Side chains at the interface of a DesR minibinder

The starting design was a 69-residue minibinder, modelled with two helices and one strand lying against the transcriptional regulatory protein DesR from Calidithermus.

Target sequence, possibly a single domain of the protein: MLGSSKGVVQVHCRSSWMRHAIQELTARMELPRTVTLLLDYPVGSALELLPLLEPPVVIATASESPYYLQDLIEHAPAAVLTEPMEAAQLERALRLAASGQTLSLPTIPSDQRLTPRERQVLRLLTRGWSDKEIAQELHIGPKTVSHWVLSLRQKMGAENRAQAILHYWGNPPALL

Starting binder sequence: SIDEAKRGILAEMKAALRAGDRVAVRINASLYRILSNLQGRPVVIYLVRRDGREEIVVESVEEARRRAQ

A model of the two together, with the target as the first chain:
């Protein structure tokens, strides 16, 4: 069998210092094809960057929010790695992605799933948008937005708008 | 280096604690643990109260286990 071009781990991160820090862990890996390791730092940045990157993409994130993770999964990354994250697990995920193999994706319980429209509304809420602004952006009535906000809050167990926003980023436990 | 990144994350964690931003504290603590695990040096992170203020403590898993014995 003839040799092929070597692939590498290409580290992408909004933070250049974090990117450089992680590159030392993966610099020696040789793969059958190039794989992007997308670091979700700051948390949330991966969702903005992921559509701009060529597959296969492996995402590493500190988030445990089922809502944020569902948004990531819907962009069809090769893997989404969360805590706990051992070096061997990361290497395995990168090698599987390079070979086109099985994805390592978090399981989102059905009772924590929001519809794509509900998550779209939720993302706009996290940006500080009012119901009126959301209604204008989505070309729907303000009362319809209010109903969507109530629906997503009920599904999330959020008593108010601020709680829904905290749940999207991962409401912390009482201790670290 | 990863150690430099961990120092920055710890600084961000402390700043978040002072600001009362619990989400940021948790996220930075999680990231610090992830980097430590990738280095093969797992840690635990917890708060202690000292002089009416909370302080972040980072301790190796080995040290934490010995103290709990």
């Amino acid at each position: 069998m003839l040799g092929s071009s070597k692939g590498v781990v290409q580290v992408h991160c909004r933070s250049s210092w974090m990117r450089h820090a992680i590159q030392e862990l993966t610099a020696r890996m040789e793969l059958p094809r190039t794989v992007t390791l997308l670091l979700d730092y700051p948390v949330g940045s991966a969702l903005e960057l992921l559509p701009l990157l060529e597959p296969p993409v492996v995402i590493a994130t500190a988030s445990e929010s089922p809502y944020y993770l569902q948004d990531l999964i819907e962009h069809a990354p090769a893997a989404v790695l969360t805590e706990p994250m051992e070096a061997a697990q990361l290497e395995r995920a990168l090698r599987l992605a390079a070979s086109g193999q099985t994805l390592s994706l978090p399981t989102i319980p059905s009772d924590q799933r929001l519809t794509p429209r509900e998550r779209q509304v939720l993302r706009l809420l996290t940006r500080g948008w009012s119901d009126k602004e959301i209604a204008q952006e989505l070309h729907i009535g303000p009362k319809t937005v209010s109903h969507w906000v109530l629906s997503l809050r009920q599904k999330m167990g959020a008593e108010n708008r601020a709680q829904a926003i905290l749940h999207y980023w991962g409401n912390p436990p009482a201790l670290l | 280096s990863i150690d430099e990144a961990k120092r920055g994350i710890l600084a961000e964690m402390k700043a978040a604690l002072r600001a009362g931003d619990r989400v940021a504290v948790r996220i930075n603590a999680s990231l610090y643990r992830i980097l430590s695990n990738l280095q093969g040096r797992p840690v635990v992170i917890y708060l202690v109260r000292r002089d009416g203020r909370e302080e972040i403590v980072v301790e190796s898993v080995e040290e934490a286990r010995r103290r709990a014995q």

All structures here were predicted, and every effect came from comparing computed interfaces, with nothing measured.

On the binder's first helix, Ile2 lay against target Ala21 and Leu25, Ala5 against Trp17 and Met18, and Ile9 against Met18. The second helix supplied most of the interface. Its Leu31, Ile34, Leu35 and Leu38 covered a largely hydrophobic target surface that included Met18, Tyr41, Ala62, Met85 and Leu90, while its Ser30 and Arg33 made polar contacts with target Glu83. Binder Val25 and Ala29, together with Leu47 on the strand, touched Leu176 at the end of the target chain.

Each variant was made from the baseline, meaning the best design up to that point, and compared with it. All replacements were in the binder.

The variant E12N/L38M was predicted to be damaging. Glu12, on the first helix, had no consistent partner, whereas Leu38, on the second, nestled among target Leu25, Met85, Ala87 and Leu90. The variant could not be placed reliably on the target. A more flexible methionine may have fitted that hydrophobic patch less well, but this pair alone could not separate the two replacements.

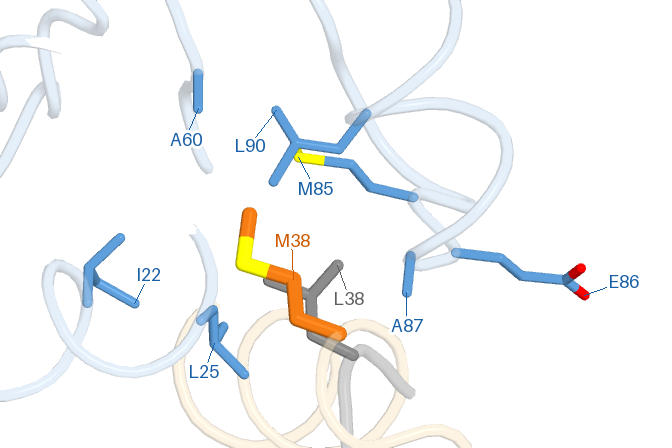
L38M, with the old side chain in gray, the new one in orange and target residues, including Leu25, Met85, Ala87 and Leu90, in blue. These views use one predicted model apiece and draw its polar contacts as dashes; the text counts only contacts that most of the models share.

E4A was predicted to be tolerated, with essentially no change. Neither glutamate nor alanine at this first-helix position kept a contact with the target, so the charge seemed dispensable. With no gain, the replacement was not kept.

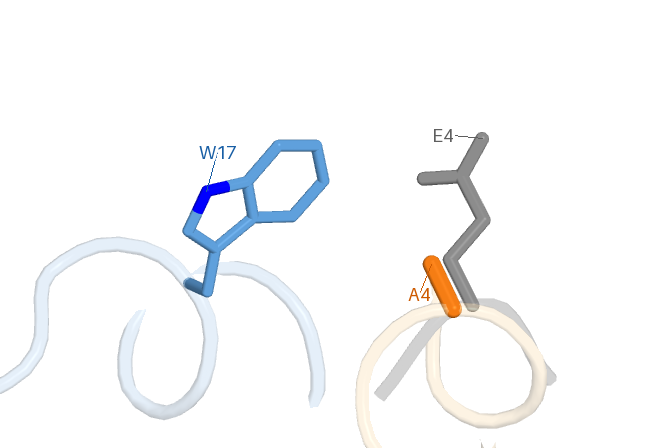
E4A shown with target Trp17.

For I34H, the predicted effect was severely damaging. Ile34 had rested on target Ala62, Glu83 and Met85 from the second helix, and with histidine no dependable arrangement emerged. The polar nitrogens of its ring need hydrogen-bond partners, which this site probably could not supply.

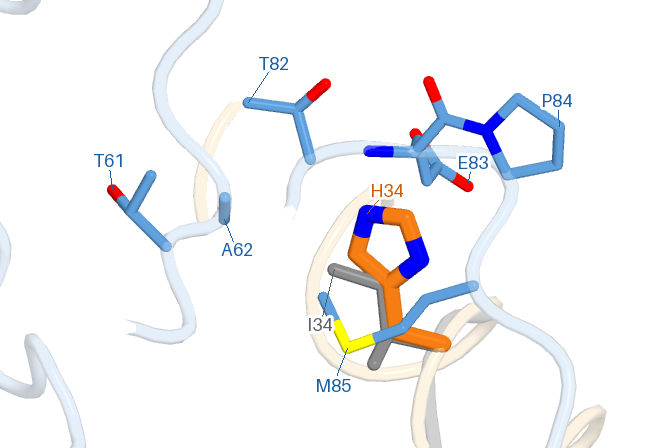
I34H laid onto the baseline's pose, near target Ala62, Glu83 and Met85.

R22M came out as tolerated in the prediction, about level with the baseline, and was not carried forward. This second-helix position had no lasting target contact before or after, so the added hydrophobicity apparently found nothing to bury against.

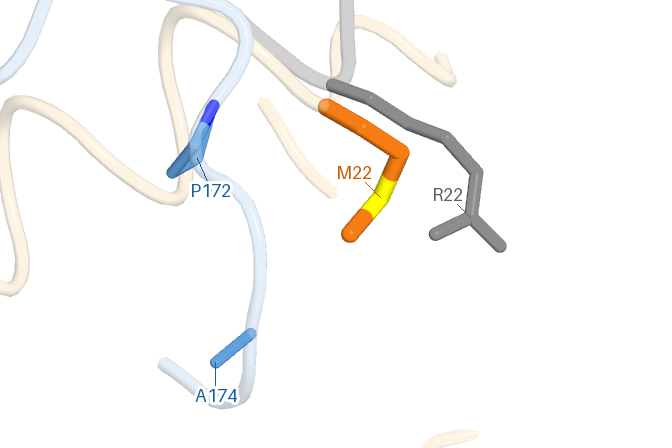
R22M shown with target Pro172 and Ala174.

I34R was predicted to be severely damaging. The isoleucine's packing against target Ala62, Glu83 and Met85 gave way to an uncertain complex. Although arginine can pair with a glutamate such as Glu83, a nearby opposite charge probably could not repay the cost of burying a long, charged side chain.

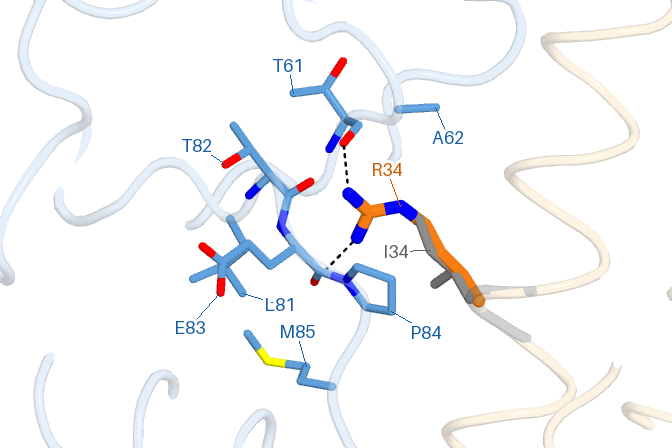
I34R beside target Ala62, Glu83, Pro84 and Met85.

The prediction for S30M was also strongly damaging. On the second helix, Ser30 had sat against target Ala62, hydrogen bonding to its backbone and to Glu83. The variant had no well-defined position. Methionine is much larger and lacks the hydroxyl, so crowding at this close approach to the target backbone was a plausible cause, perhaps compounded by the lost bonds.

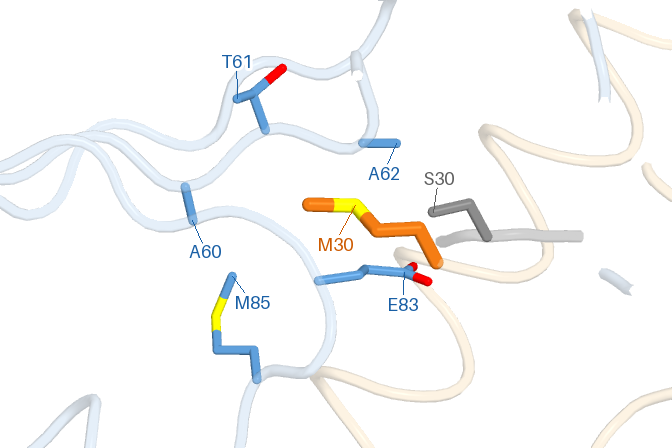
S30M beside target Ala60, Ala62 and Glu83.

L38M on its own was predicted to be damaging. Leucine's contacts with target Leu25, Met85, Ala87 and Leu90 had no trustworthy counterpart in the new model. This replacement was thus enough to do harm without E12N. Since both side chains are hydrophobic, the patch appeared to prefer leucine's branched shape.

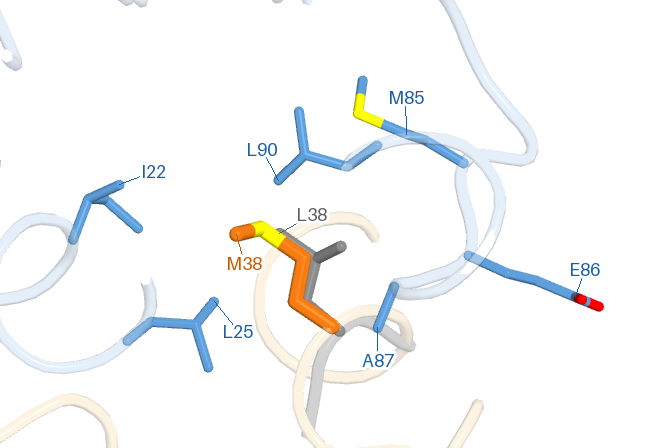
L38M among target Ile22, Leu25, Met85, Ala87 and Leu90.

Together, I2M/R33I were predicted to be severely damaging. Ile2 had touched target Ala21 and Leu25, while Arg33 on the second helix had formed a salt bridge with target Glu83. The variant's placement was unresolved. Isoleucine cannot make that bridge, which offered one explanation, though altered packing at position 2 might also have contributed.

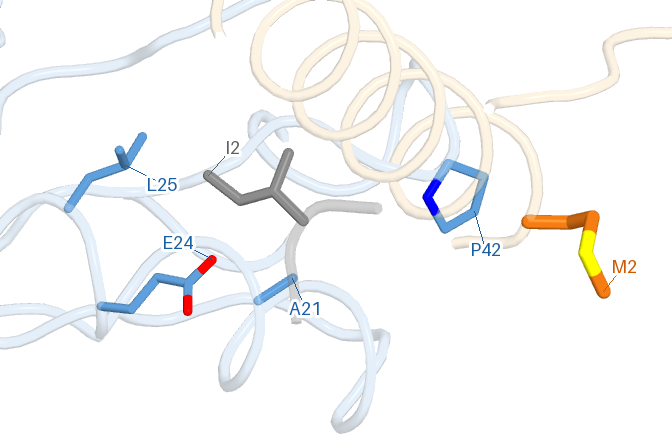
I2M laid onto the baseline's pose, near target Ala21, Glu24 and Leu25.

E12Y/L47W was predicted to be damaging. Glu12 had no regular contact, and Leu47 on the strand had leaned on target Leu176. No reliable complex was obtained with the two aromatic residues. Tryptophan may have been too bulky beside the target's tail, but the tyrosine could not be cleared of blame.

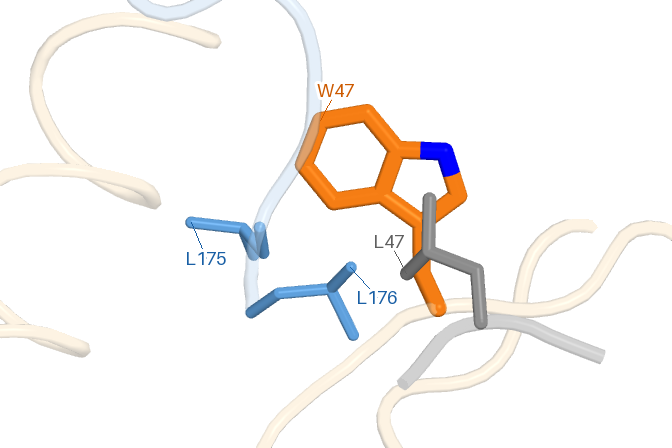
L47W beside target Leu175 and Leu176.

A damaging effect was predicted for N28V as well. Asn28, on the second helix, had no persistent target partner, and the variant could not be positioned with confidence. The contacts did not explain this result.

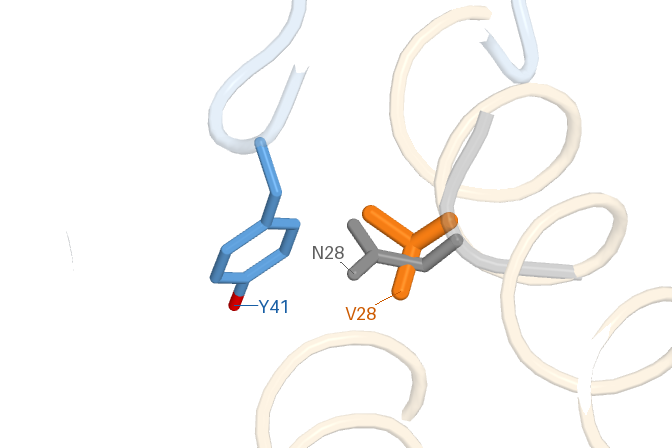
N28V laid onto the baseline's pose, with target Tyr41.

L38H was predicted to be highly damaging. Where leucine had filled the space between target Leu25, Met85, Ala87 and Leu90, histidine left the docking uncertain. The penalty exceeded that of methionine, suggesting that polarity in this patch cost more than a change of shape alone.

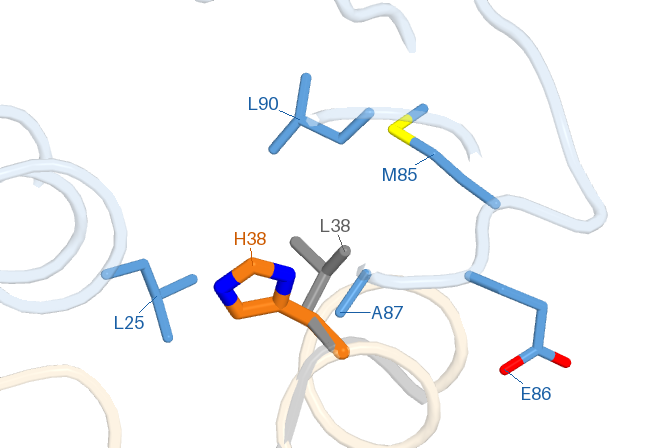
L38H laid onto the baseline's pose, among target Leu25, Met85, Ala87 and Leu90.

The pair A5E/R22L was damaging in the prediction. Ala5 had tucked against target Trp17 and Met18, Arg22 had no stable contact, and the new model gave no dependable contacts to compare. Because position 22 had accepted methionine, suspicion fell on the larger, charged residue at position 5, although neither replacement was tested alone.

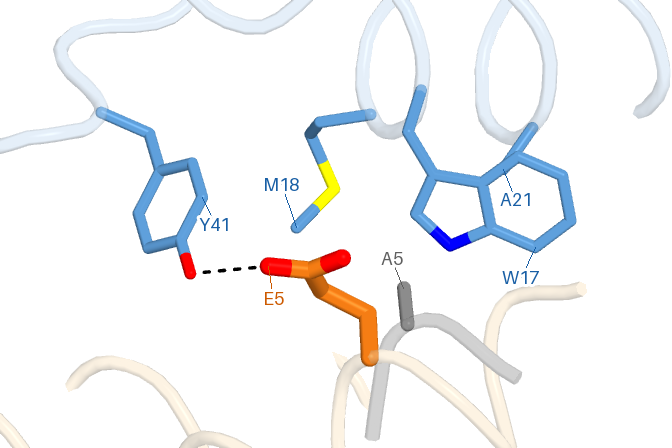
A5E beside target Trp17, Met18, Ala21 and Tyr41.

R33L was predicted to be severely damaging. Arginine had both lain along target Glu83 and paired with its charge, and with leucine the binder found no convincing position. Both variants that put a hydrophobic residue here had fared very poorly, which pointed to the salt bridge as an important anchor.

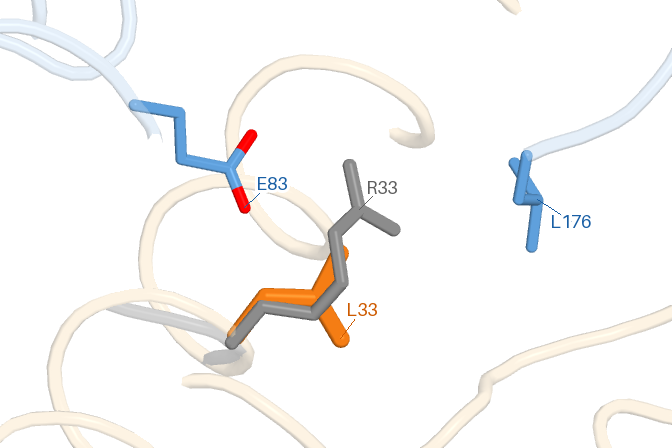
R33L laid onto the baseline's pose, with target Glu83 and Leu176.

Y46R was predicted to be advantageous, and this variant replaced the starting design as the baseline. Neither tyrosine nor arginine at this strand position held a consistent target contact, and elsewhere binder Val25 lost its contact with target Leu176. The gain therefore had no evident explanation in the contacts.

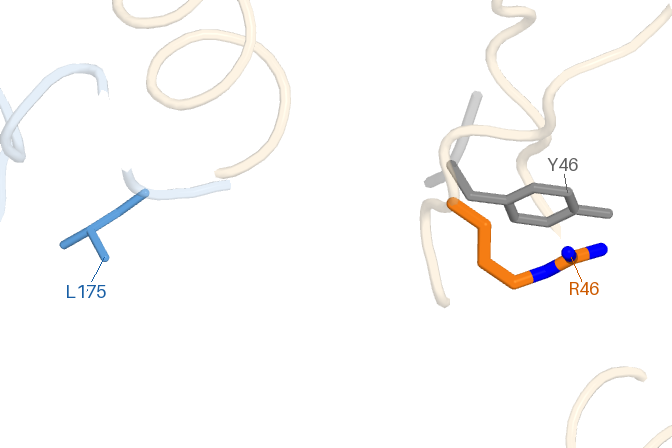
Y46R shown with target Leu175.

R26T, added to that baseline, was predicted to be strongly advantageous and was carried forward. Arg26 on the second helix had by then been resting on target Leu176, whereas the shorter threonine only grazed Ala174, and the binder shifted on the target. The backbone of binder Ser1 gained a hydrogen bond to target Glu24, and target Trp17 gained packing from binder Glu4 and a hydrogen bond from binder Glu12. In exchange, binder Ser30 lost its hydrogen bonds to target Ala62 and Glu83, and binder Arg33 lost its packing against Glu83, though not the salt bridge. Removing a long side chain near the target's tail may have let the binder settle with its first helix better engaged.

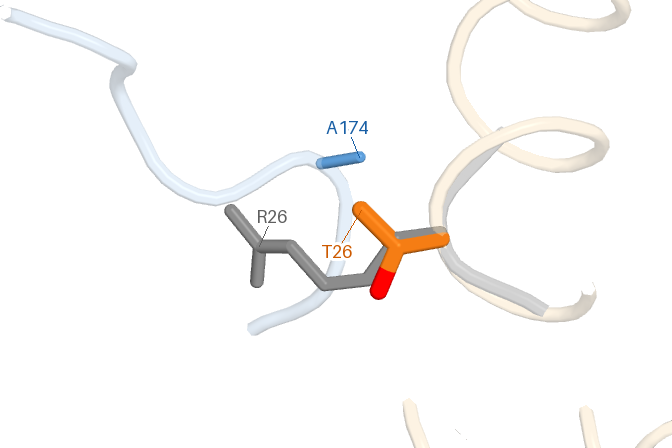
R26T near target Ala174, with the old binder laid onto the new pose.

L38E was predicted to be severely damaging. In the shifted baseline, Leu38 contacted target Met85, Glu86, Ala87 and Leu90, and the glutamate variant had no credible placement. A carboxylate would probably have had to shed water to enter this hydrophobic patch, and might also have been repelled by target Glu86.

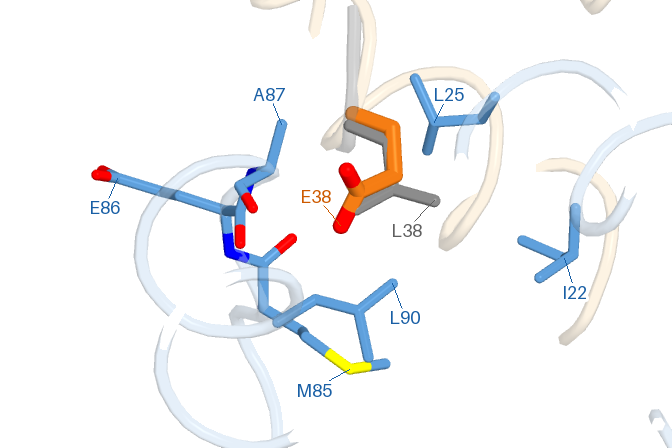
L38E laid onto the baseline's pose, among target Met85, Glu86, Ala87 and Leu90.

N37Y was tolerated, with a neutral predicted effect, and the baseline stood. Asn37 on the second helix had only brushed target Pro84, Met85 and Glu86. Tyrosine packed against Pro84, but binder Ile27 lost contact with target Tyr41, so the local gain may have been offset elsewhere.

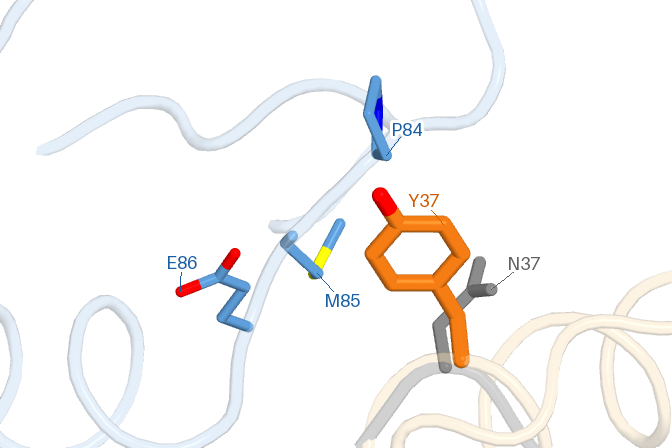
N37Y beside target Pro84, Met85 and Glu86.

I34F/D51G was predicted to be advantageous, and both replacements were kept. In the baseline, Ile34 touched target Met18 and Tyr41. Phenylalanine retained these partners and also reached Ala60, Glu83 and Met85. Position 51, in a loop, had no steady partner as either aspartate or glycine. Elsewhere, binder Leu31 gained packing with target Ser15 and binder Asn37 with target Pro84, and a backbone hydrogen bond formed between binder Leu38 and target Met85. Binder Glu4 lost its contact with target Trp17, as did binder Ile27 and Ser30 with target Tyr41. A larger nonpolar ring filling the site was the likelier source of the gain, but no variant separated it from D51G.

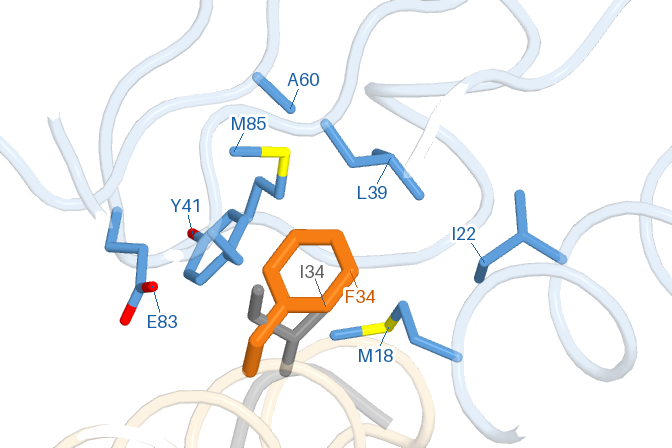
I34F among target Met18, Tyr41, Ala60, Glu83 and Met85.

The best design overall carried R26T/I34F/Y46R/D51G. It ranked far above the start, and its interface was predicted with confidence.

Final binder sequence: SIDEAKRGILAEMKAALRAGDRVAVTINASLYRFLSNLQGRPVVIRLVRRGGREEIVVESVEEARRRAQ

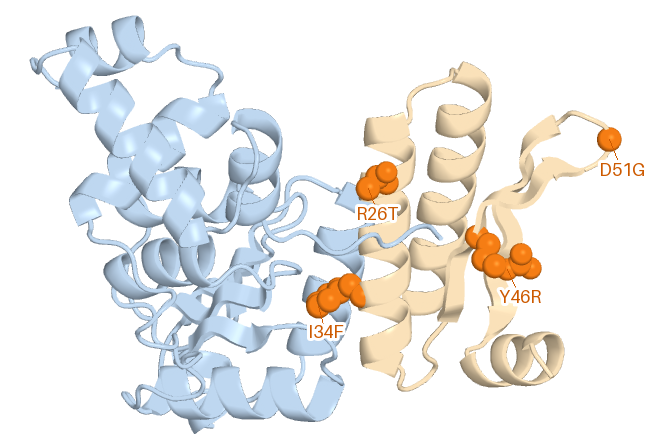
The whole final complex, with the target in pale blue, the binder in pale orange and the side chains that differ from the start as orange spheres.

Taken together, the predictions favored a hydrophobic face on the binder's second helix, with Leu31, Phe34, Leu35 and Leu38 covering the target surface around Met18, Tyr41, Met85 and Leu90. Position 34 called for a bulky nonpolar side chain, with phenylalanine in the best design and histidine and arginine strongly disfavored. At position 38, leucine surpassed methionine and far surpassed histidine and glutamate. Beside this face, the predictions favored Arg33 for its salt bridge to target Glu83, a small serine over methionine at position 30, threonine over arginine at position 26, and, for unclear reasons, asparagine over valine at position 28.

The flanks of the modelled interface supported that helix. On one side, binder Ala5, Ile9 and Glu12 gathered around target Trp17. On the other, binder Ile45 and Leu47 packed against target Leu175 and made backbone hydrogen bonds with Leu176, which the favored Arg46 also touched in the final model. Glutamate at position 5 and tryptophan at position 47 looked unfavorable, although each was seen only in a pair. Above all, the predictions favored keeping polar and charged side chains out of positions 34 and 38, keeping bulk away from position 30, and preserving the positive charge opposite target Glu83.